Researcher: The target is a polymerase nucleotidyl transferase domain-containing protein from Synechococcales.

Target sequence: MPVHAQRYWEQRLEEDRRLLEERRQNGLKQAQAAAKALRRQWPTVRAVHCFGSVLGDGFRDHSDLDLLVDGLPPEALLDAVSLAEQAGDLPVDLKRGEDLSDDLRARLLRTSQPL

Starting minibinder: GYYELLKRMLARSKDPAHRKNLRKLIPMIAEVIRTGDRRRFRRFRRRFKRLLISEEVRRVYRRVQ

Folding the sequences together gives this model.
């Protein structure tokens, strides 16, 4: 493989990593904005955490923003997803803590970041 | 398809919270059908899957399959 072709591929890979990290950082900003909006809209919300790949490991272009929300009314679930998606560009996977088994909830919280 | 499925689920669901969430999905799938937009379809499926965490919603879903 010619040297200039190899440098082209290396430069493209490095650029792709930078763009992906920018998207991840924007996802973290979306998470903070979403948490604030969720609390404003539903005062019963007691806690919001993010978890999953947005926190660093395994984040990819098609990754969701994963949110764990305590105190969200069950009837508000899809409205909350929409509100959180409006806060940025990542699709949102939102779980109500009350819908999870104790074991699953504890596992997610151990690797989560409070918002 | 999903439009008729949601209508049947809504007809059998009694819980006001489940009914409210199911009603949100109907215009979403109608727009997917109208546009053929794959991104809208993926968004619809994610929301539908989230509702199926509820055992009551799963029970209704299985009944109308």
């Amino acid at each position: 493989m010619p040297v200039h072709a190899q440098r082209y591929w290396e430069q493209r890979l490095e650029e792709d990593r930078r763009l992906l990290e920018e998207r991840r950082q924007n996802g973290l900003k979306q998470a903070q904005a979403a948490a604030k909006a969720l609390r404003r809209q539903w005062p019963t919300v007691r806690a919001v955490h993010c978890f999953g790949s947005v926190l660093g490991d395994g984040f990819r272009d098609h990754s969701d923003l994963d949110l764990l929300v305590d105190g969200l009314p069950p009837e508000a679930l899809l409205d909350a997803v929409s509100l959180a998606e409006q806060a940025g560009d990542l699709p949102v996977d939102l779980k109500r803590g009350e819908d999870l088994s104790d074991d699953l909830r504890a596992r997610l919280l151990r690797t989560s970041q409070p918002l | 398809g999903y439009y008729e499925l949601l209508k049947r689920m809504l007809a059998r669901s009694k819980d006001p919270a489940h009914r409210k969430n199911l009603r949100k999905l109907i215009p979403m799938i109608a727009e997917v059908i109208r546009t053929g937009d794959r991104r809208r379809f993926r968004r619809f499926r994610r929301r539908f899957k989230r509702l199926l965490i509820s055992e009551e919603v799963r029970r209704v879903y299985r009944r109308v399959q």

Modeller: All structures and binding effects here come from computation, not measurement.

Researcher: What does R47F do to the starting binder?

Modeller: It is predicted to improve binding greatly. In the binder's third helix, Arg47 touches target Leu78, hydrogen-bonds to Ser82 and forms a salt bridge with Glu85. Phe47 gives up the polar bonds but rests against all three residues and Val81, while binder Arg46 switches its salt bridge from target Asp64 to Glu85. The ring probably suits the hydrophobic patch on this target helix better than a charged group does. This becomes the working design.

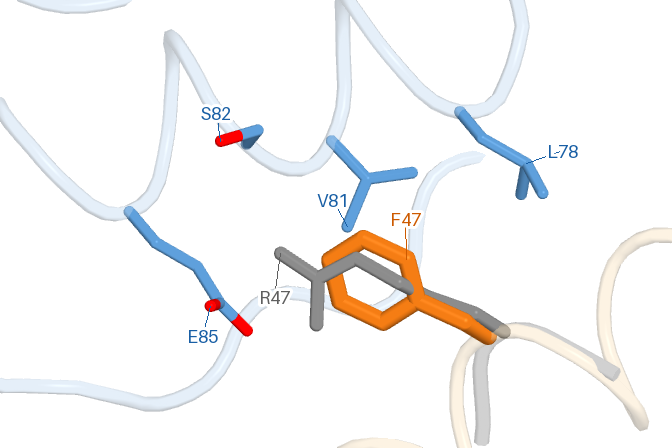
R47F, with the old side chain in gray, the new one in orange, and target Leu78, Val81, Ser82 and Glu85 in blue. Only one of the repeated predictions is pictured each time, with dashes for its possible hydrogen bonds; only those that persist from model to model count as bonds in the text.

Researcher: What about N21L, in the binder's second helix?

Modeller: The predicted effect is strongly negative. Asn21 hydrogen-bonds to the target backbone at Pro74 and Leu78 and also lies against Leu78. Leucine is similar in size but its side chain cannot make those bonds, which may explain why no reliable bound arrangement emerges.

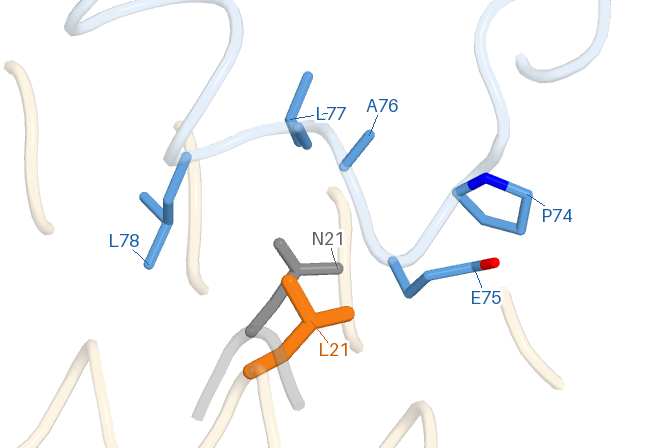
N21L beside target Pro74 through Leu78.

Researcher: And R46V/F47S together?

Modeller: The pair is predicted to impair binding severely. Binder Arg46 pairs with target Glu85, touches Pro91 and hydrogen-bonds to the Val92 backbone, while binder Phe47 covers the hydrophobic patch. With both shortened, the binder's placement is uncertain, and this design cannot separate their effects.

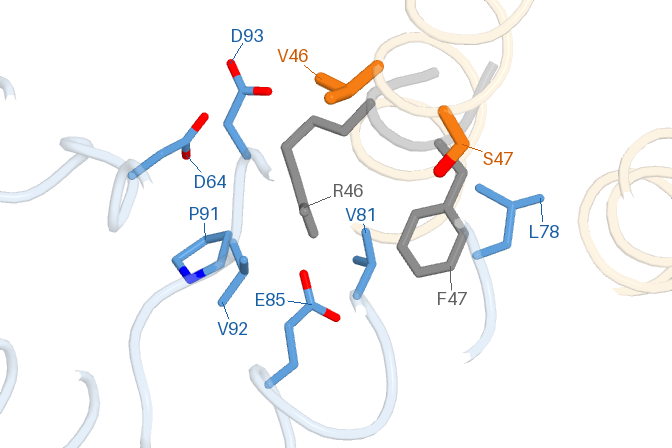
R46V/F47S near target Leu78, Val81, Glu85, Pro91 and Val92.

Researcher: How does R46H/F47Y fare at the same positions?

Modeller: It has a large negative predicted effect. Binder His46 touches target Asp93 but lacks arginine's salt bridge and backbone bond. Binder Tyr47 stays against target Leu78 and Val81 and hydrogen-bonds to Glu85. New contacts elsewhere, with target Asp99 and Pro74, do not compensate. Losing the arginine is a plausible cause, though both residues change at once.

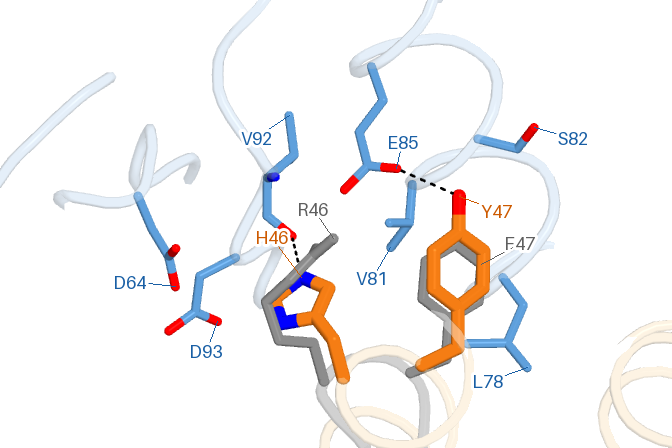
R46H/F47Y with target Leu78, Val81, Glu85 and Asp93.

Researcher: What happens with R46V alone?

Modeller: It is predicted to impair binding sharply, even with binder Phe47 in place. The complex is too uncertain to read contacts from, but a short, neutral valine presumably cannot replace arginine's links to target Glu85 and Val92. The working design keeps Arg46.

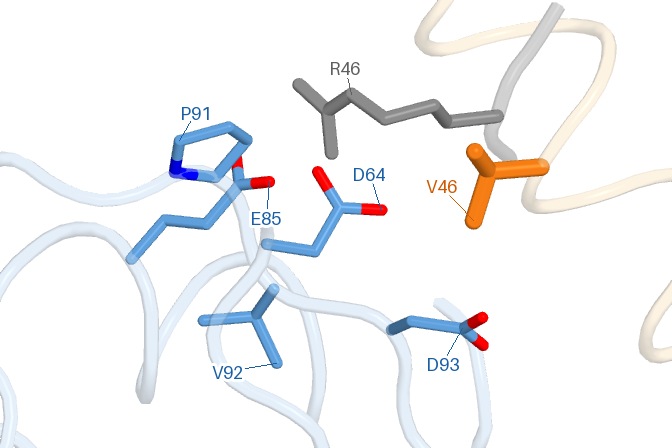
R46V near target Glu85, Pro91 and Val92.

Researcher: What comes of F47R/L51V?

Modeller: The predicted effect is negative. Binder Arg47 regains its salt bridge to target Glu85, and binder Arg46 returns to target Asp64. Binder Val51 meets target Leu78, whereas the leucine only grazes target Leu77. Binder Asn21 also loses its backbone bond and packing with target Leu78. Removing the ring probably contributes, but the valine's share is unclear.

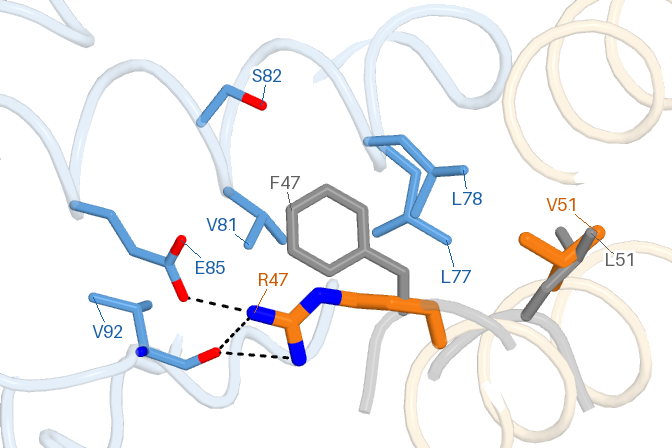
F47R/L51V with target Leu77, Leu78, Val81 and Glu85.

Researcher: How about N21W?

Modeller: Tryptophan is predicted to impair binding heavily, and no dependable complex results. Its bulky ring seems unlikely to fit where the small amide of binder Asn21 meets the target backbone.

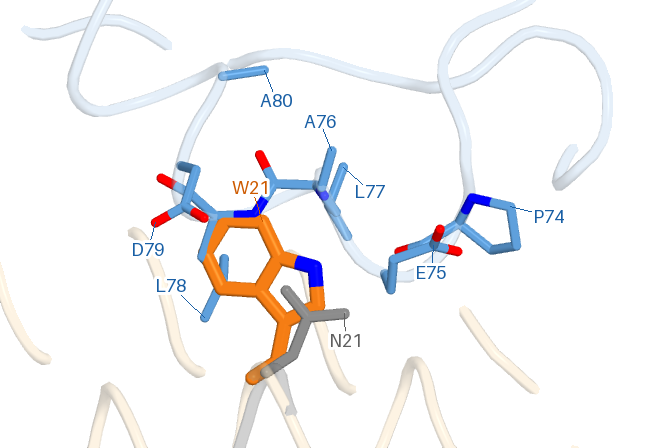
N21W, laid onto the earlier design's pose, beside target Pro74 through Ala80.

Researcher: And N21D?

Modeller: The predicted effect is again strongly negative, with the binder's position unresolved. Aspartate has nearly the shape of asparagine, but its side chain cannot donate a hydrogen bond and it brings negative charge near target Glu75. That suggests the right size is not enough here.

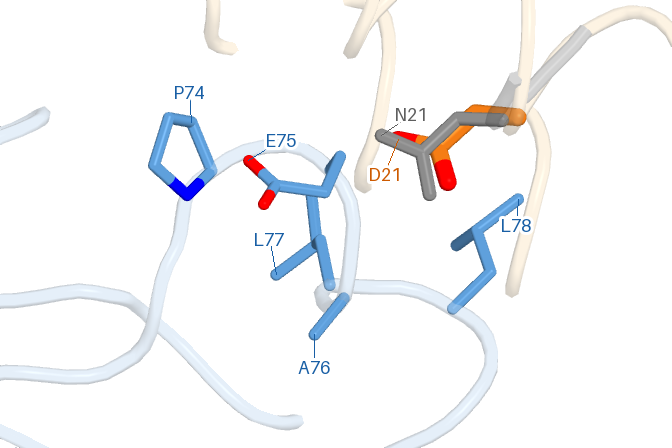
N21D, superimposed on the earlier design's pose, with target Pro74 through Leu78.

Researcher: What does R43Y do in the binder's third helix?

Modeller: It is predicted to impair binding greatly. Arg43 forms a salt bridge with target Glu85, which neutral tyrosine cannot do. No trustworthy placement shows what the tyrosine does instead, so lost charge pairing is only a likely explanation. The working design still carries just R47F.

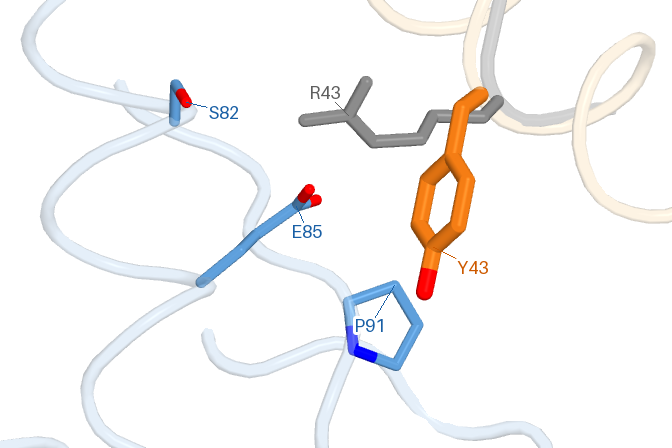
R43Y near target Ser82, Glu85 and Pro91.

Researcher: What about R50I/S54Y?

Modeller: Together they have a large positive predicted effect. Binder Arg50 touches target Leu77, pairs with Asp93 and bonds to the Leu94 backbone, but sits close to the positive Lys95. Binder Ile50 instead nestles against target Leu77, Leu78 and Val81, plausibly extending the hydrophobic contact and easing repulsion. At binder loop position 54, neither serine nor tyrosine makes a lasting target contact in this comparison. The contacts point toward the isoleucine, but neither substitution is isolated. Both enter the working design.

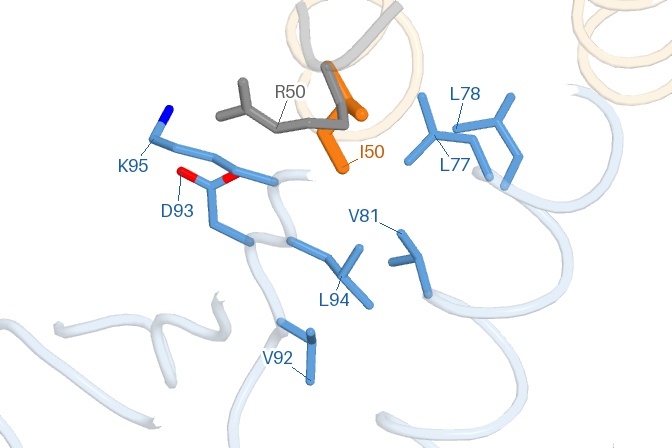
R50I with target Leu77, Leu78, Val81, Asp93, Leu94 and Lys95.

Researcher: How does N21L behave on this background?

Modeller: Once more it is predicted to impair binding severely, leaving no convincing bound structure. The changes elsewhere apparently cannot make up for the bonds from binder Asn21 to the backbone of target Pro74 and Leu78.

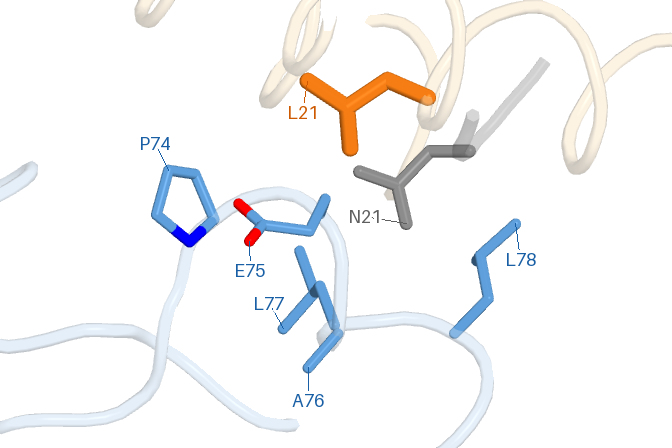
N21L alongside target Pro74 through Leu78.

Researcher: And F47Y by itself?

Modeller: The predicted effect is about neutral. Binder Tyr47 keeps the ring's contacts with target Leu78, Val81 and Glu85, and adds hydrogen bonds to Glu85 and the Ser82 backbone. Those may merely repay the cost of taking the hydroxyl out of water. This also suggests that histidine is the trouble in R46H/F47Y, although the background differs. The working design keeps Phe47.

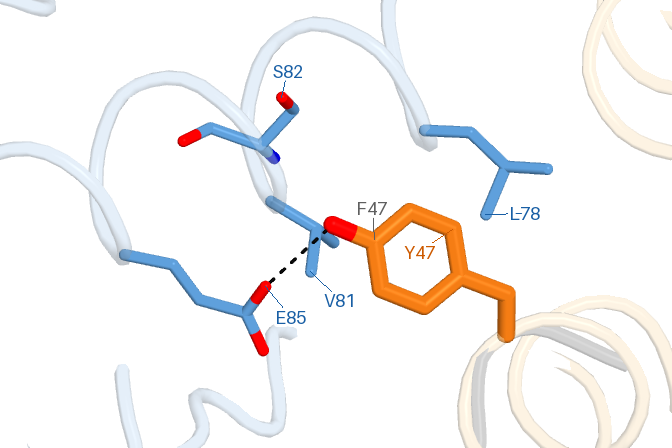
F47Y against target Leu78, Val81, Ser82 and Glu85.

Researcher: What does I53R do, at the end of the binder's third helix?

Modeller: It is predicted to improve binding. Ile53 touches target Asp99, whereas Arg53 forms a salt bridge with target Asp93 and a hydrogen bond to the Leu94 backbone. The binder thus recovers the polar contacts of its former Arg50 while keeping Ile50. These seem to outweigh the nearby charge of target Lys95 and the loss of binder Arg46's bond to the target Val92 backbone. I53R joins the working design.

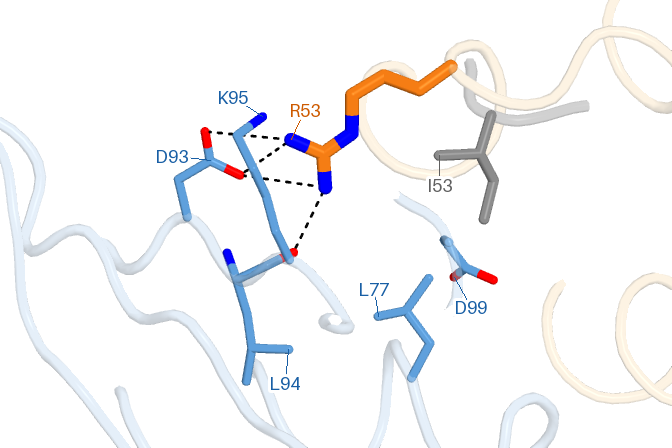
I53R with target Asp93, Leu94, Lys95 and Asp99.

Researcher: With that arginine present, what does F47Y do?

Modeller: Predicted binding is essentially unchanged. Both rings lie against target Leu78, Val81, Ser82 and Glu85, and tyrosine adds a hydrogen bond to Glu85. The shared ring appears to matter more than the hydroxyl, and phenylalanine stays.

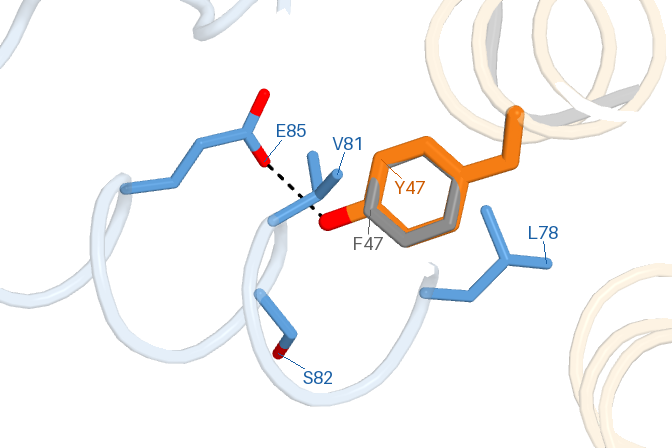
F47Y beside target Leu78, Val81, Ser82 and Glu85.

Researcher: How about R46E?

Modeller: Its predicted effect is strongly negative. Binder Arg46 pairs with target Glu85 and leans on Pro91, but glutamate holds no stable contact, and binder Phe47 also loses touch with target Glu85. Repulsion between the glutamates is plausible, though the result with neutral valine suggests that losing arginine is costly in itself.

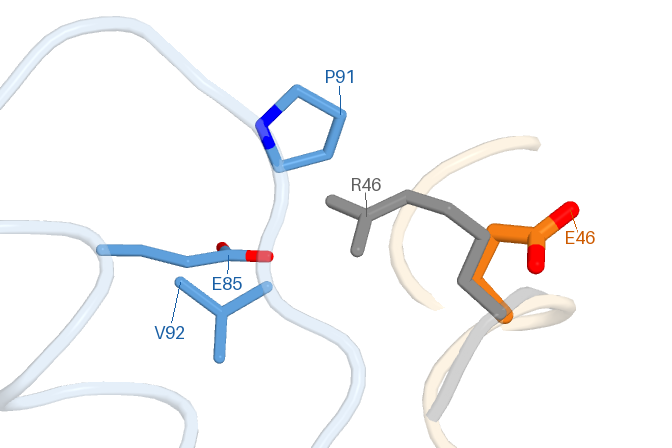
R46E near target Glu85, Pro91 and Val92.

Researcher: And N21V?

Modeller: Valine is predicted to impair binding greatly. It touches target Glu75 and Leu78 but lacks asparagine's backbone bonds. Binder Lys24 and Ile50 also lose contact with target Leu78, as does binder Phe47 with target Glu85. Asparagine may therefore help seat both binder helices, which would fit every replacement at this position.

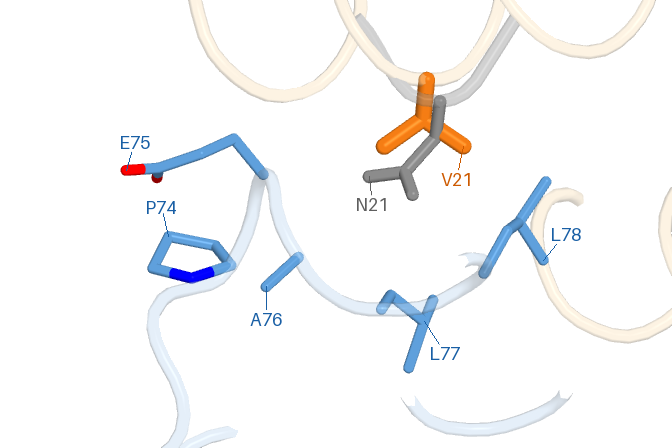
N21V beside target Pro74 through Leu78.

Researcher: Which design comes out best overall?

Modeller: The one carrying R47F/R50I/I53R/S54Y. It is predicted to improve binding greatly over the start, and its interface is modelled with confidence.

Its sequence: GYYELLKRMLARSKDPAHRKNLRKLIPMIAEVIRTGDRRRFRRFRRFFKILLRYEEVRRVYRRVQ

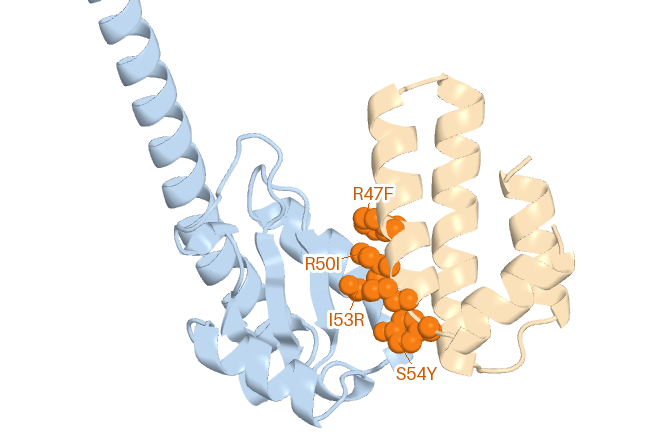
The whole final complex, with the target pale blue, the binder pale orange and the side chains of R47F/R50I/I53R/S54Y as orange spheres.

Researcher: What does this target want from a binder?

Modeller: The predictions favor a hydrophobic center with well-placed polar groups around it. Target Leu77, Leu78 and Val81 are best covered by an aromatic ring at binder position 47, either phenylalanine or tyrosine, with Ile50 beside it and support from binder Leu25 and Leu51. Binder Tyr54 touches target Leu77 and hydrogen-bonds to Asp99 in the final complex, though its contribution is not separated from that of binder Ile50.

Around that center, they favor binder Asn21 for bonding to the backbone of target Pro74 and Leu78. They also favor long, positive side chains facing the acidic residues: binder Arg43 and Arg46 at target Glu85, and binder Arg53 at target Asp93. Binder Lys24 pairs similarly with target Asp79, although no design varies it.

The predictions argue against hydrophobic, bulky or acidic replacements for binder Asn21, against giving up the positive charge at binder positions 43 and 46, and against arginine at position 47, where a ring can cover the hydrophobic patch.